# Shaping a minibinder against a fungal MAD2 protein

The target was a probable MAD2 protein from an Agaricomycetes fungus, a member of a family known for its role in the spindle assembly checkpoint. The site combined an exposed strand edge, a helical face and the loops between them. The starting design, a 94-residue minibinder, laid its strand 2 along that edge and set its helices 2 and 3 against the helical face and loops.

Target sequence: MQAQKSKQISLKGSTAVVTDFFKFAINTILYQRGVYPADDFHLVKKYGQTVMLTEDAALINYLDKILKQVNEWLLKGNVTQLVLVLLSKDTRTPLERWVFTVDIIRSDDESIPLDDAKPDADIQKEIRHIIKQIVASVTFLPLVYEPMVFNILVYTRDSADVPEKEWLDTDPLAIEASMSQQVKLRSFSTDYHRIGAMVDYRYDPVPSVAEK

Starting design: QFFFEITEEEEERRRRRRKNYGGGIRVLQFKYRPEENFWADLDPEEYRRYRPRRLLSALPLILRAFRTDDDDEEEVRELLRRAFEKLREFAARR

This is the structural model for those sequences.
Amino acid sequence: MQAQKSKQISLKGSTAVVTDFFKFAINTILYQRGVYPADDFHLVKKYGQTVMLTEDAALINYLDKILKQVNEWLLKGNVTQLVLVLLSKDTRTPLERWVFTVDIIRSDDESIPLDDAKPDADIQKEIRHIIKQIVASVTFLPLVYEPMVFNILVYTRDSADVPEKEWLDTDPLAIEASMSQQVKLRSFSTDYHRIGAMVDYRYDPVPSVAEK
Amino acid sequence: QFFFEITEEEEERRRRRRKNYGGGIRVLQFKYRPEENFWADLDPEEYRRYRPRRLLSALPLILRAFRTDDDDEEEVRELLRRAFEKLREFAARR
């Protein structure tokens, strides 16, 4: 009997799927782009495949706090984007922006006829394909020879209830269009949300061959 | 830190920018940060010595993540070949 009800995802179930996706996407990007040492990560099974999760306690605590708040904003329909920005540690220059857009398909917790509900397995498969694209991105992204740091940006509607003691308005950290290239990834959707994914990265159209 | 401590002056400047961002959208970040990771604490010369390990780490995850029924063996081989080309590009730069 519970299996029938668990096939129909609720709004709360959808925001949990979306925040779980952000958690694993961020971990995968931080691993694949070398922002954290590989030794800080361990293997887990998620979405029917192997993914990496950090064991760095400070990073875990940071992500948990951010994603708890993002989940609350998602429930109220107030998130439009989550952006993971990778920056040069030394110059503070934005090098890559991993952009996840959020579109609302349905904002109420209305009943969805069971025949119209999207199966969980289809959602998991769509997410798996995005994670695979993140993993494969090393084949087309520029090599970054300097240490990187990161920032997480959350784009919210003005109606969002923002804990001002813990959250600050910030710069989008955009890459100048003349030095930017963009690669669109696959998307996933639940019955309530559509998540688009894209990476926007800086490139040097005239690479230096006399490098230090 | 992977985030910079924001001075009170910069916090106020960022609050003022909120009104200038179009479309009724705020761009927010979390204020508190963990300590810096291993890479962030290295001086440039130490980092250069660890750099090859950082780039090599990407290959094992390709192998592990692309082992599902969805994956075509030839496409995975091509991904690995392209990843090795990136490593050769890195090694050529001294």

Nothing here was measured: the structures were predicted, and every effect on binding was judged from how a model rated the interface. Each design was built on the best one so far, the incumbent, and compared with it. All mutations were in the binder.

## Helix 2 and the loop after it

A58D was strongly disfavored by the calculation. Ala58 had rested against target Val138, whereas the aspartate touched and hydrogen-bonded to target Tyr31. Nearby, binder Arg54 and Ser57 lost their hydrogen bonds to the target, and Leu61 left target Gln32. A charged group probably fitted poorly beside the nonpolar valine, disturbing more than its new bond could repay.

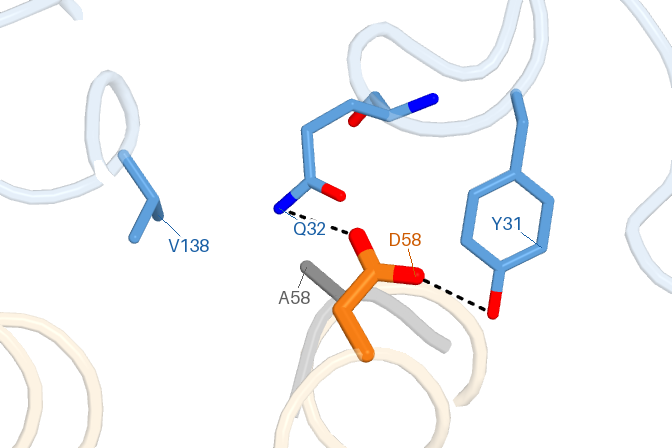
A58D with target Tyr31, Gln32 and Val138; in the close-ups, the old side chain is gray, the new one orange and the target's residues blue. The close-ups each come from a single predicted structure, whose polar contacts are dashed; the text follows the consensus of the predictions, so the two can differ.

Y47L ranked worse than the incumbent. Tyr47 had lain against target Glu146 and Pro147 and made a hydrogen bond to the Glu146 backbone. Leucine only grazed Pro147. It lacks both the reach and the hydroxyl of tyrosine, which plausibly loosened the hold on this target loop.

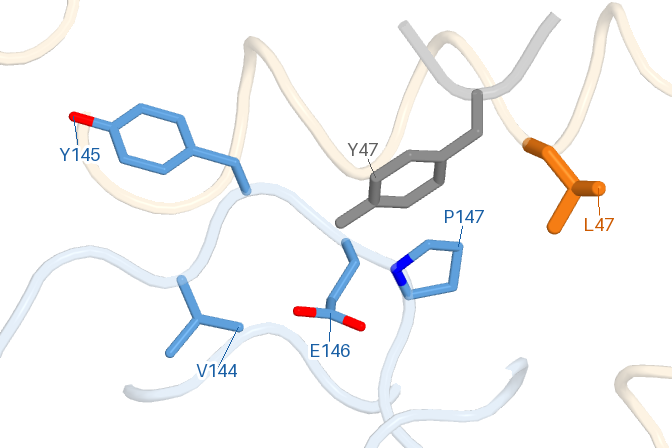
Y47L beside the target loop from Val144 to Pro147.

R17L + Y47V was also computed to be unfavorable. Position 17, in helix 1, had no lasting target contact as either residue. Val47 touched target Pro147 but gave up the contact and hydrogen bond with Glu146. That echo of the leucine result made position 47 the likelier cause, although the mutations were not separated.

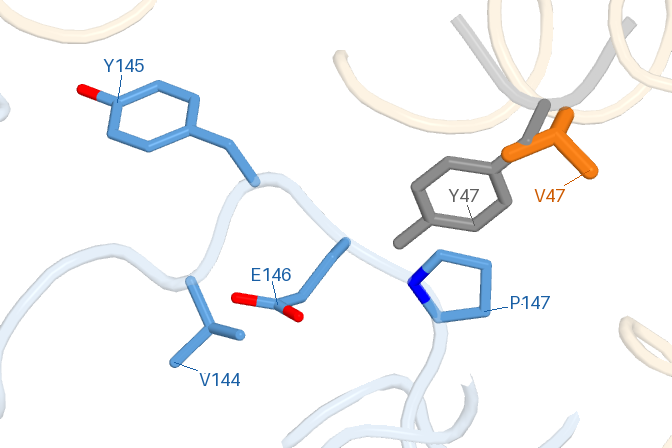
Y47V with target Val144, Tyr145, Glu146 and Pro147.

The calculation disfavored A65V + F66L. At the end of helix 2, Ala65 had touched target Val135 and bonded through its backbone to target Lys132; valine touched both but lost the bond. In the following loop, Phe66 had covered target Lys132, Val135 and Ala136, while leucine reached only Lys132. Either the reduced nonpolar cover or a β-branched residue, which helices accommodate less readily, could have been responsible.

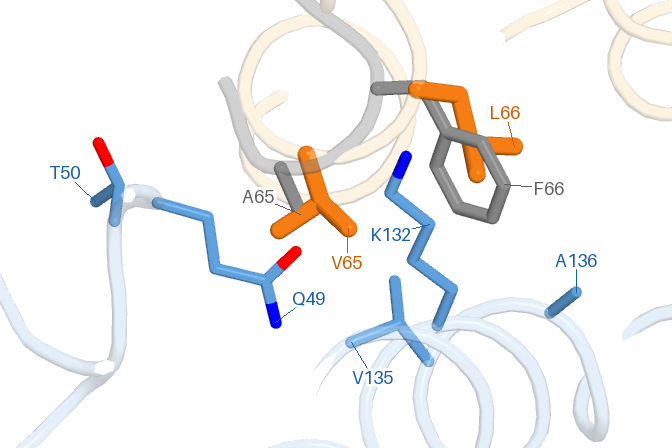
A65V + F66L near target Lys132, Val135 and Ala136.

## Strand 2 and the loop leading into it

Y21W ranked about level with the incumbent and was not kept. Tyrosine and tryptophan both leaned on target Pro172 from the loop ahead of strand 2. Aromatic rings often stack well on proline, but the larger ring found no additional partner.

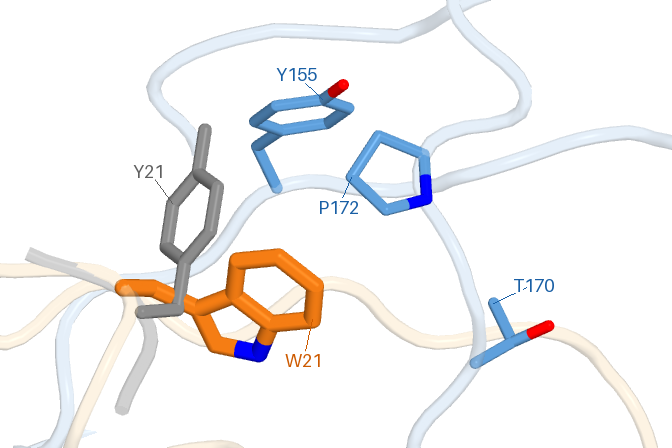
Y21W with target Tyr155, Thr170 and Pro172.

V27N + A65Y ranked worse. Val27, in strand 2, had nestled against target Leu153, Tyr155 and Pro172. Asparagine lost Pro172 but kept the backbone pairing with target Thr170, and it added hydrogen bonds to Tyr155 and the backbone of Thr170 and Asp171. Tyr65 reached target Thr50, Val51 and Ile131 as well as Val135, and bonded to the Met52 backbone. Meanwhile, binder Ser57 lost its bond to target Tyr31, and Ile62 left target Val135.

The tyrosine may have crowded helix 2, or asparagine may have suited a nonpolar strand position poorly. Either way, new hydrogen bonds did not guarantee a better prediction.

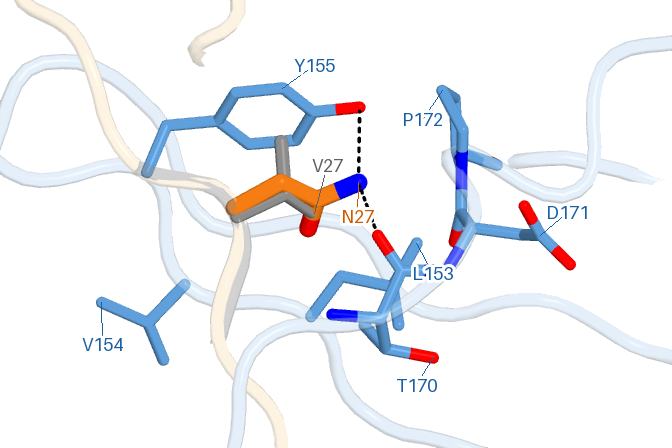
V27N among target Leu153, Tyr155, Thr170, Asp171 and Pro172.

F4Y + Y21L was computed to be roughly neutral, and the incumbent stayed. Position 4, in strand 1, made no persistent target contact before or after, and Leu21 let go of target Pro172. Together with the tryptophan result, this suggested that the ring at position 21 contributed little.

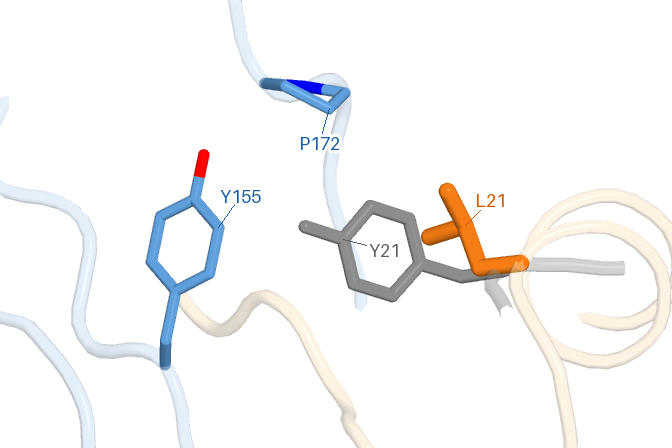
Y21L near target Tyr155 and Pro172.

## Helix 3 and the target's helical face

F4L + F90H ranked far worse. Position 4 again had no regular partner on the target. In helix 3, Phe90 had lain against target Tyr145, whereas the smaller, more polar histidine touched target Leu143 instead. Binder Arg54, Ser57 and Leu61 also lost the same interactions as with A58D. Giving up the aromatic pairing may have unsettled the neighboring helix, but an effect of Leu4 on the binder's own fold could not be excluded.

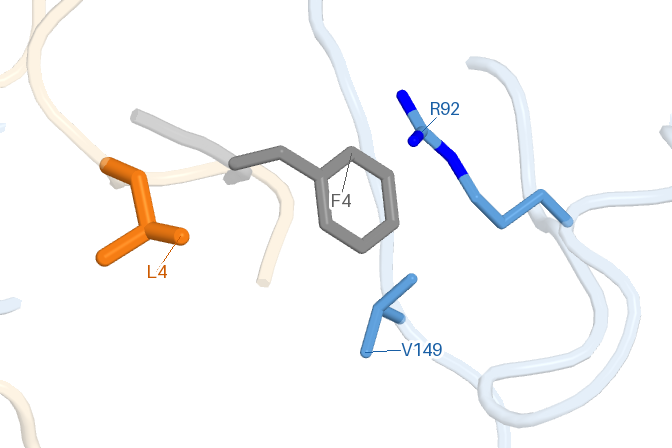
F4L with target Arg92 and Val149.

E11D + F66M was disfavored by the calculation. Glu11, in helix 1, had made no stable target contact, and aspartate merely brushed target Leu168. Met66 kept target Lys132 and Val135 but exchanged Ala136 for Ile131. The binder shifted on the target, and the same helix 2 interactions disappeared. A flexible methionine may have located the binder less firmly than a rigid ring, though neither replacement of Phe66 was tested alone.

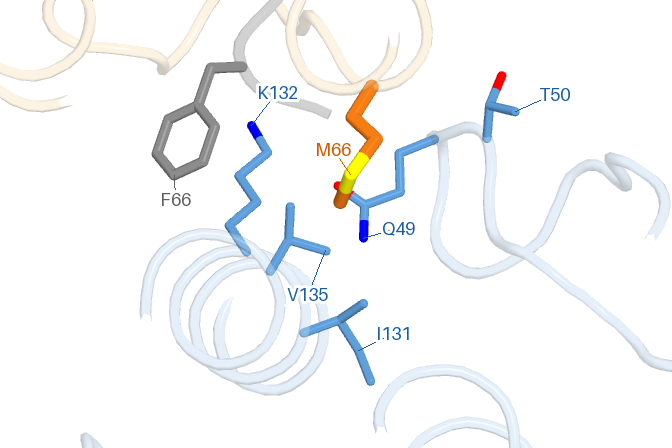
F66M near target Ile131, Lys132 and Val135, with the old binder laid onto the new pose.

## Helix 1 and the middle of strand 2

R14F + L28I was favored by the calculation and became the incumbent. Arg14 had only skimmed target Asp169, while phenylalanine met target Thr101 and Met198. Leu28 had sat among target Trp73, Thr156, Val162, Trp167 and Asp169, with its backbone paired to Val154. Isoleucine preserved all of this and added close contact with target Val154 and Leu168. Farther along, the backbone of binder Tyr32 gained a hydrogen bond to target Tyr62.

Isoleucine's β-branched shape suits strands and may have filled this largely hydrophobic pocket more closely, while Phe14 offered new nonpolar surface. The gain could be credited only to the pair, and both mutations were carried forward.

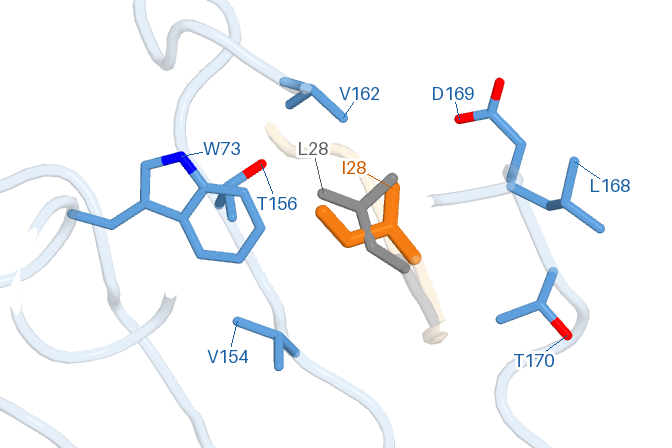
L28I among target Trp73, Val154, Thr156, Val162, Leu168 and Asp169.

## Along helices 1 and 2

A58S ranked worse than the new incumbent. Ala58 had touched target Val138 and, in this background, bonded through its backbone to target Gln32. Serine kept the Val138 contact but not the bond. With both serine and aspartate disfavored, the position appeared to prefer a nonpolar, helix-forming residue.

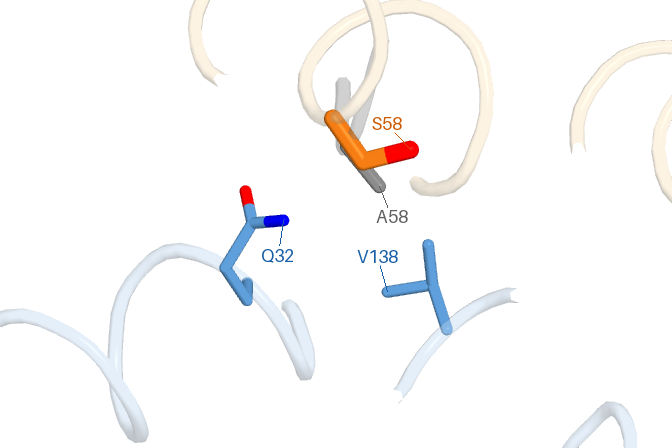
A58S with target Gln32 and Val138.

F14M + Y47V was computed to be unfavorable. Met14 lay against target Leu168, abandoning Thr101 and Met198. In the incumbent, Tyr47 had spanned target Tyr145, Glu146 and Pro147, with its hydrogen bond now directed to the Tyr145 backbone; valine retained only Pro147. Binder Asn37 and Trp39 also lost bonds to the target backbone. Since shortening residue 47 had been disfavored before, this design could not establish the value of Phe14.

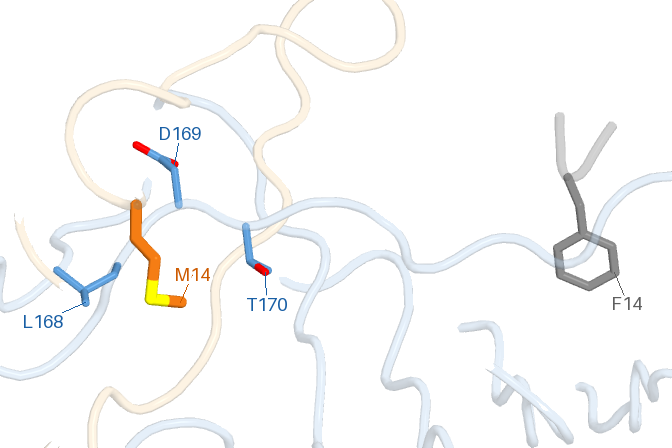
F14M near target Leu168, Asp169 and Thr170, with the old binder laid onto the new pose.

The calculation strongly disfavored S57K. Lysine kept the serine's backbone hydrogen bond to target Tyr31, reached target Ala38 and formed a salt bridge with target Asp39. However, binder Tyr47 and Arg54 lost their bonds to the backbone of target Tyr145 and Val144, and Leu55 left Tyr145. The long side chain may have nudged helix 2 away from that loop, a cost that an exposed salt bridge would be unlikely to offset.

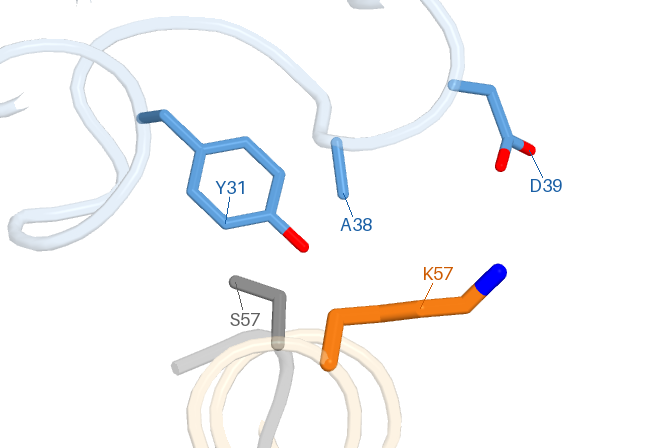
S57K with target Tyr31, Ala38 and Asp39.

R13N left the ranking essentially unchanged and was not adopted. Neither residue engaged the target consistently from this spot in helix 1. A salt bridge appeared between binder Arg18 and target Asp169, without evident benefit.

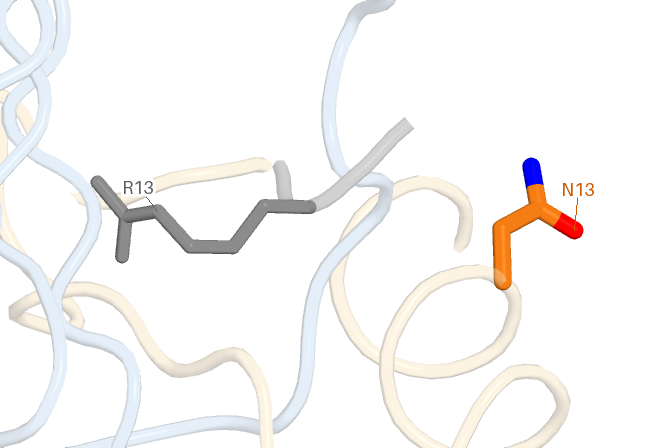
R13N, with the old binder laid onto the new pose and no target residue close enough to draw.

## Strand 2 and the Tyr145 loop

F30Y ranked better and took over as the incumbent. In strand 2, tyrosine contacted the same target residues as phenylalanine had: Tyr62, Lys65, Ile66, Glu166 and Trp167. Elsewhere, binder Glu89 and Phe90 gained contact with target Leu143, Leu55 moved from target Tyr145 to Arg33, and Trp39 and Leu61 each gave up an interaction. A hydroxyl might suit a pocket bordered by charged residues, but no new hydrogen bond appeared there, so the contacts did not clearly explain the gain.

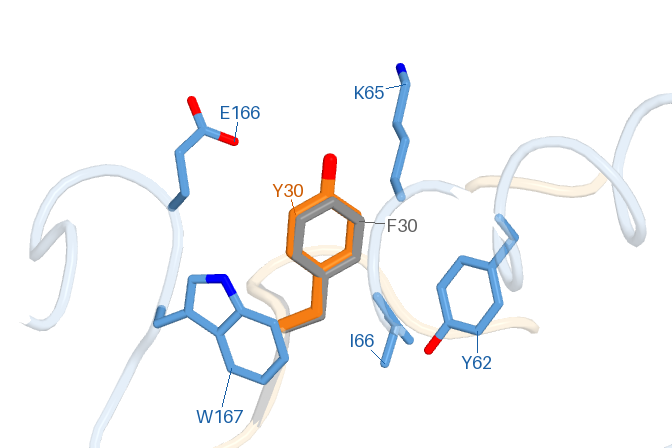
F30Y among target Tyr62, Lys65, Ile66, Glu166 and Trp167.

Y47F was computed to be highly unfavorable. The ring still lay along target Tyr145, Glu146 and Pro147, but the hydrogen bond to the Tyr145 backbone was gone. Because only the hydroxyl had been removed, this was the clearest evidence for that bond's importance, and the leucine and valine variants had lacked it too. The contacts did not reveal why the penalty was larger here.

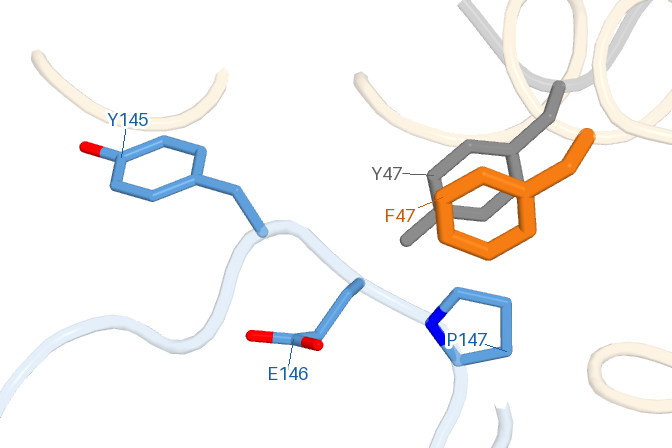
Y47F beside target Tyr145, Glu146 and Pro147.

V27W ranked worse. Tryptophan kept the backbone pairing with target Thr170 and the contacts with Tyr155 and Pro172, but lost Leu153. In helix 2, binder Arg54 gave up its bonds to the backbone of target Arg33, Gly34 and Val144, only partly replaced by binder Arg51. Compact valine apparently fitted this nonpolar patch better than the bulky ring, and probably better than the polar asparagine tried earlier.

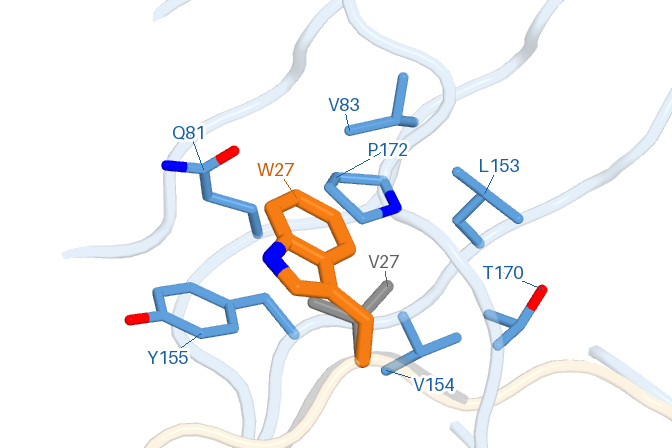
V27W with target Leu153, Tyr155, Thr170 and Pro172.

## The assembled interface

The best design overall carried R14F + L28I + F30Y. It ranked far better than the start, and its interface was predicted with confidence. Phe14 no longer showed a steady target contact in this model, leaving its contribution uncertain.

Final design: QFFFEITEEEEERFRRRRKNYGGGIRVIQYKYRPEENFWADLDPEEYRRYRPRRLLSALPLILRAFRTDDDDEEEVRELLRRAFEKLREFAARR

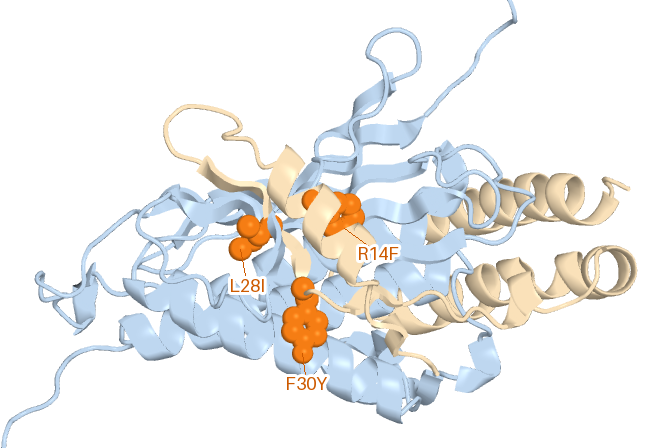
The whole final complex, with the target pale blue, the binder pale orange and the side chains that differ from the start as orange spheres.

## What this target wants from a binder

The predictions favored a strand paired with the target's exposed edges, carrying compact hydrophobic residues in its middle. Valine suited binder position 27, against target Leu153, Tyr155 and Pro172. Isoleucine at 28, introduced together with Phe14, occupied the pocket by target Trp73 and Trp167. At 30, tyrosine was preferred to phenylalanine between target Tyr62 and Trp167.

On the helical side, they favored tyrosine at binder position 47, with its hydroxyl bonded to the backbone of the target's Tyr145 loop, and small residues at 57 and 58, specifically serine and alanine. With less certainty, since the evidence came from paired mutations, they supported alanine at 65 and phenylalanine at 66 over target Val135, and phenylalanine at 90 against target Tyr145. Binder positions 4, 13 and 21 appeared to tolerate at least some substitutions.

The changes to avoid, according to the calculations, were loss of the hydroxyl at 47, polar residues at 58, a long charged residue at 57 and a bulky ring at 27. Several poorly ranked designs gained a local hydrogen bond or salt bridge while helix 2 lost its own, so the predictions favored preserving the seating of that helix over adding isolated polar contacts.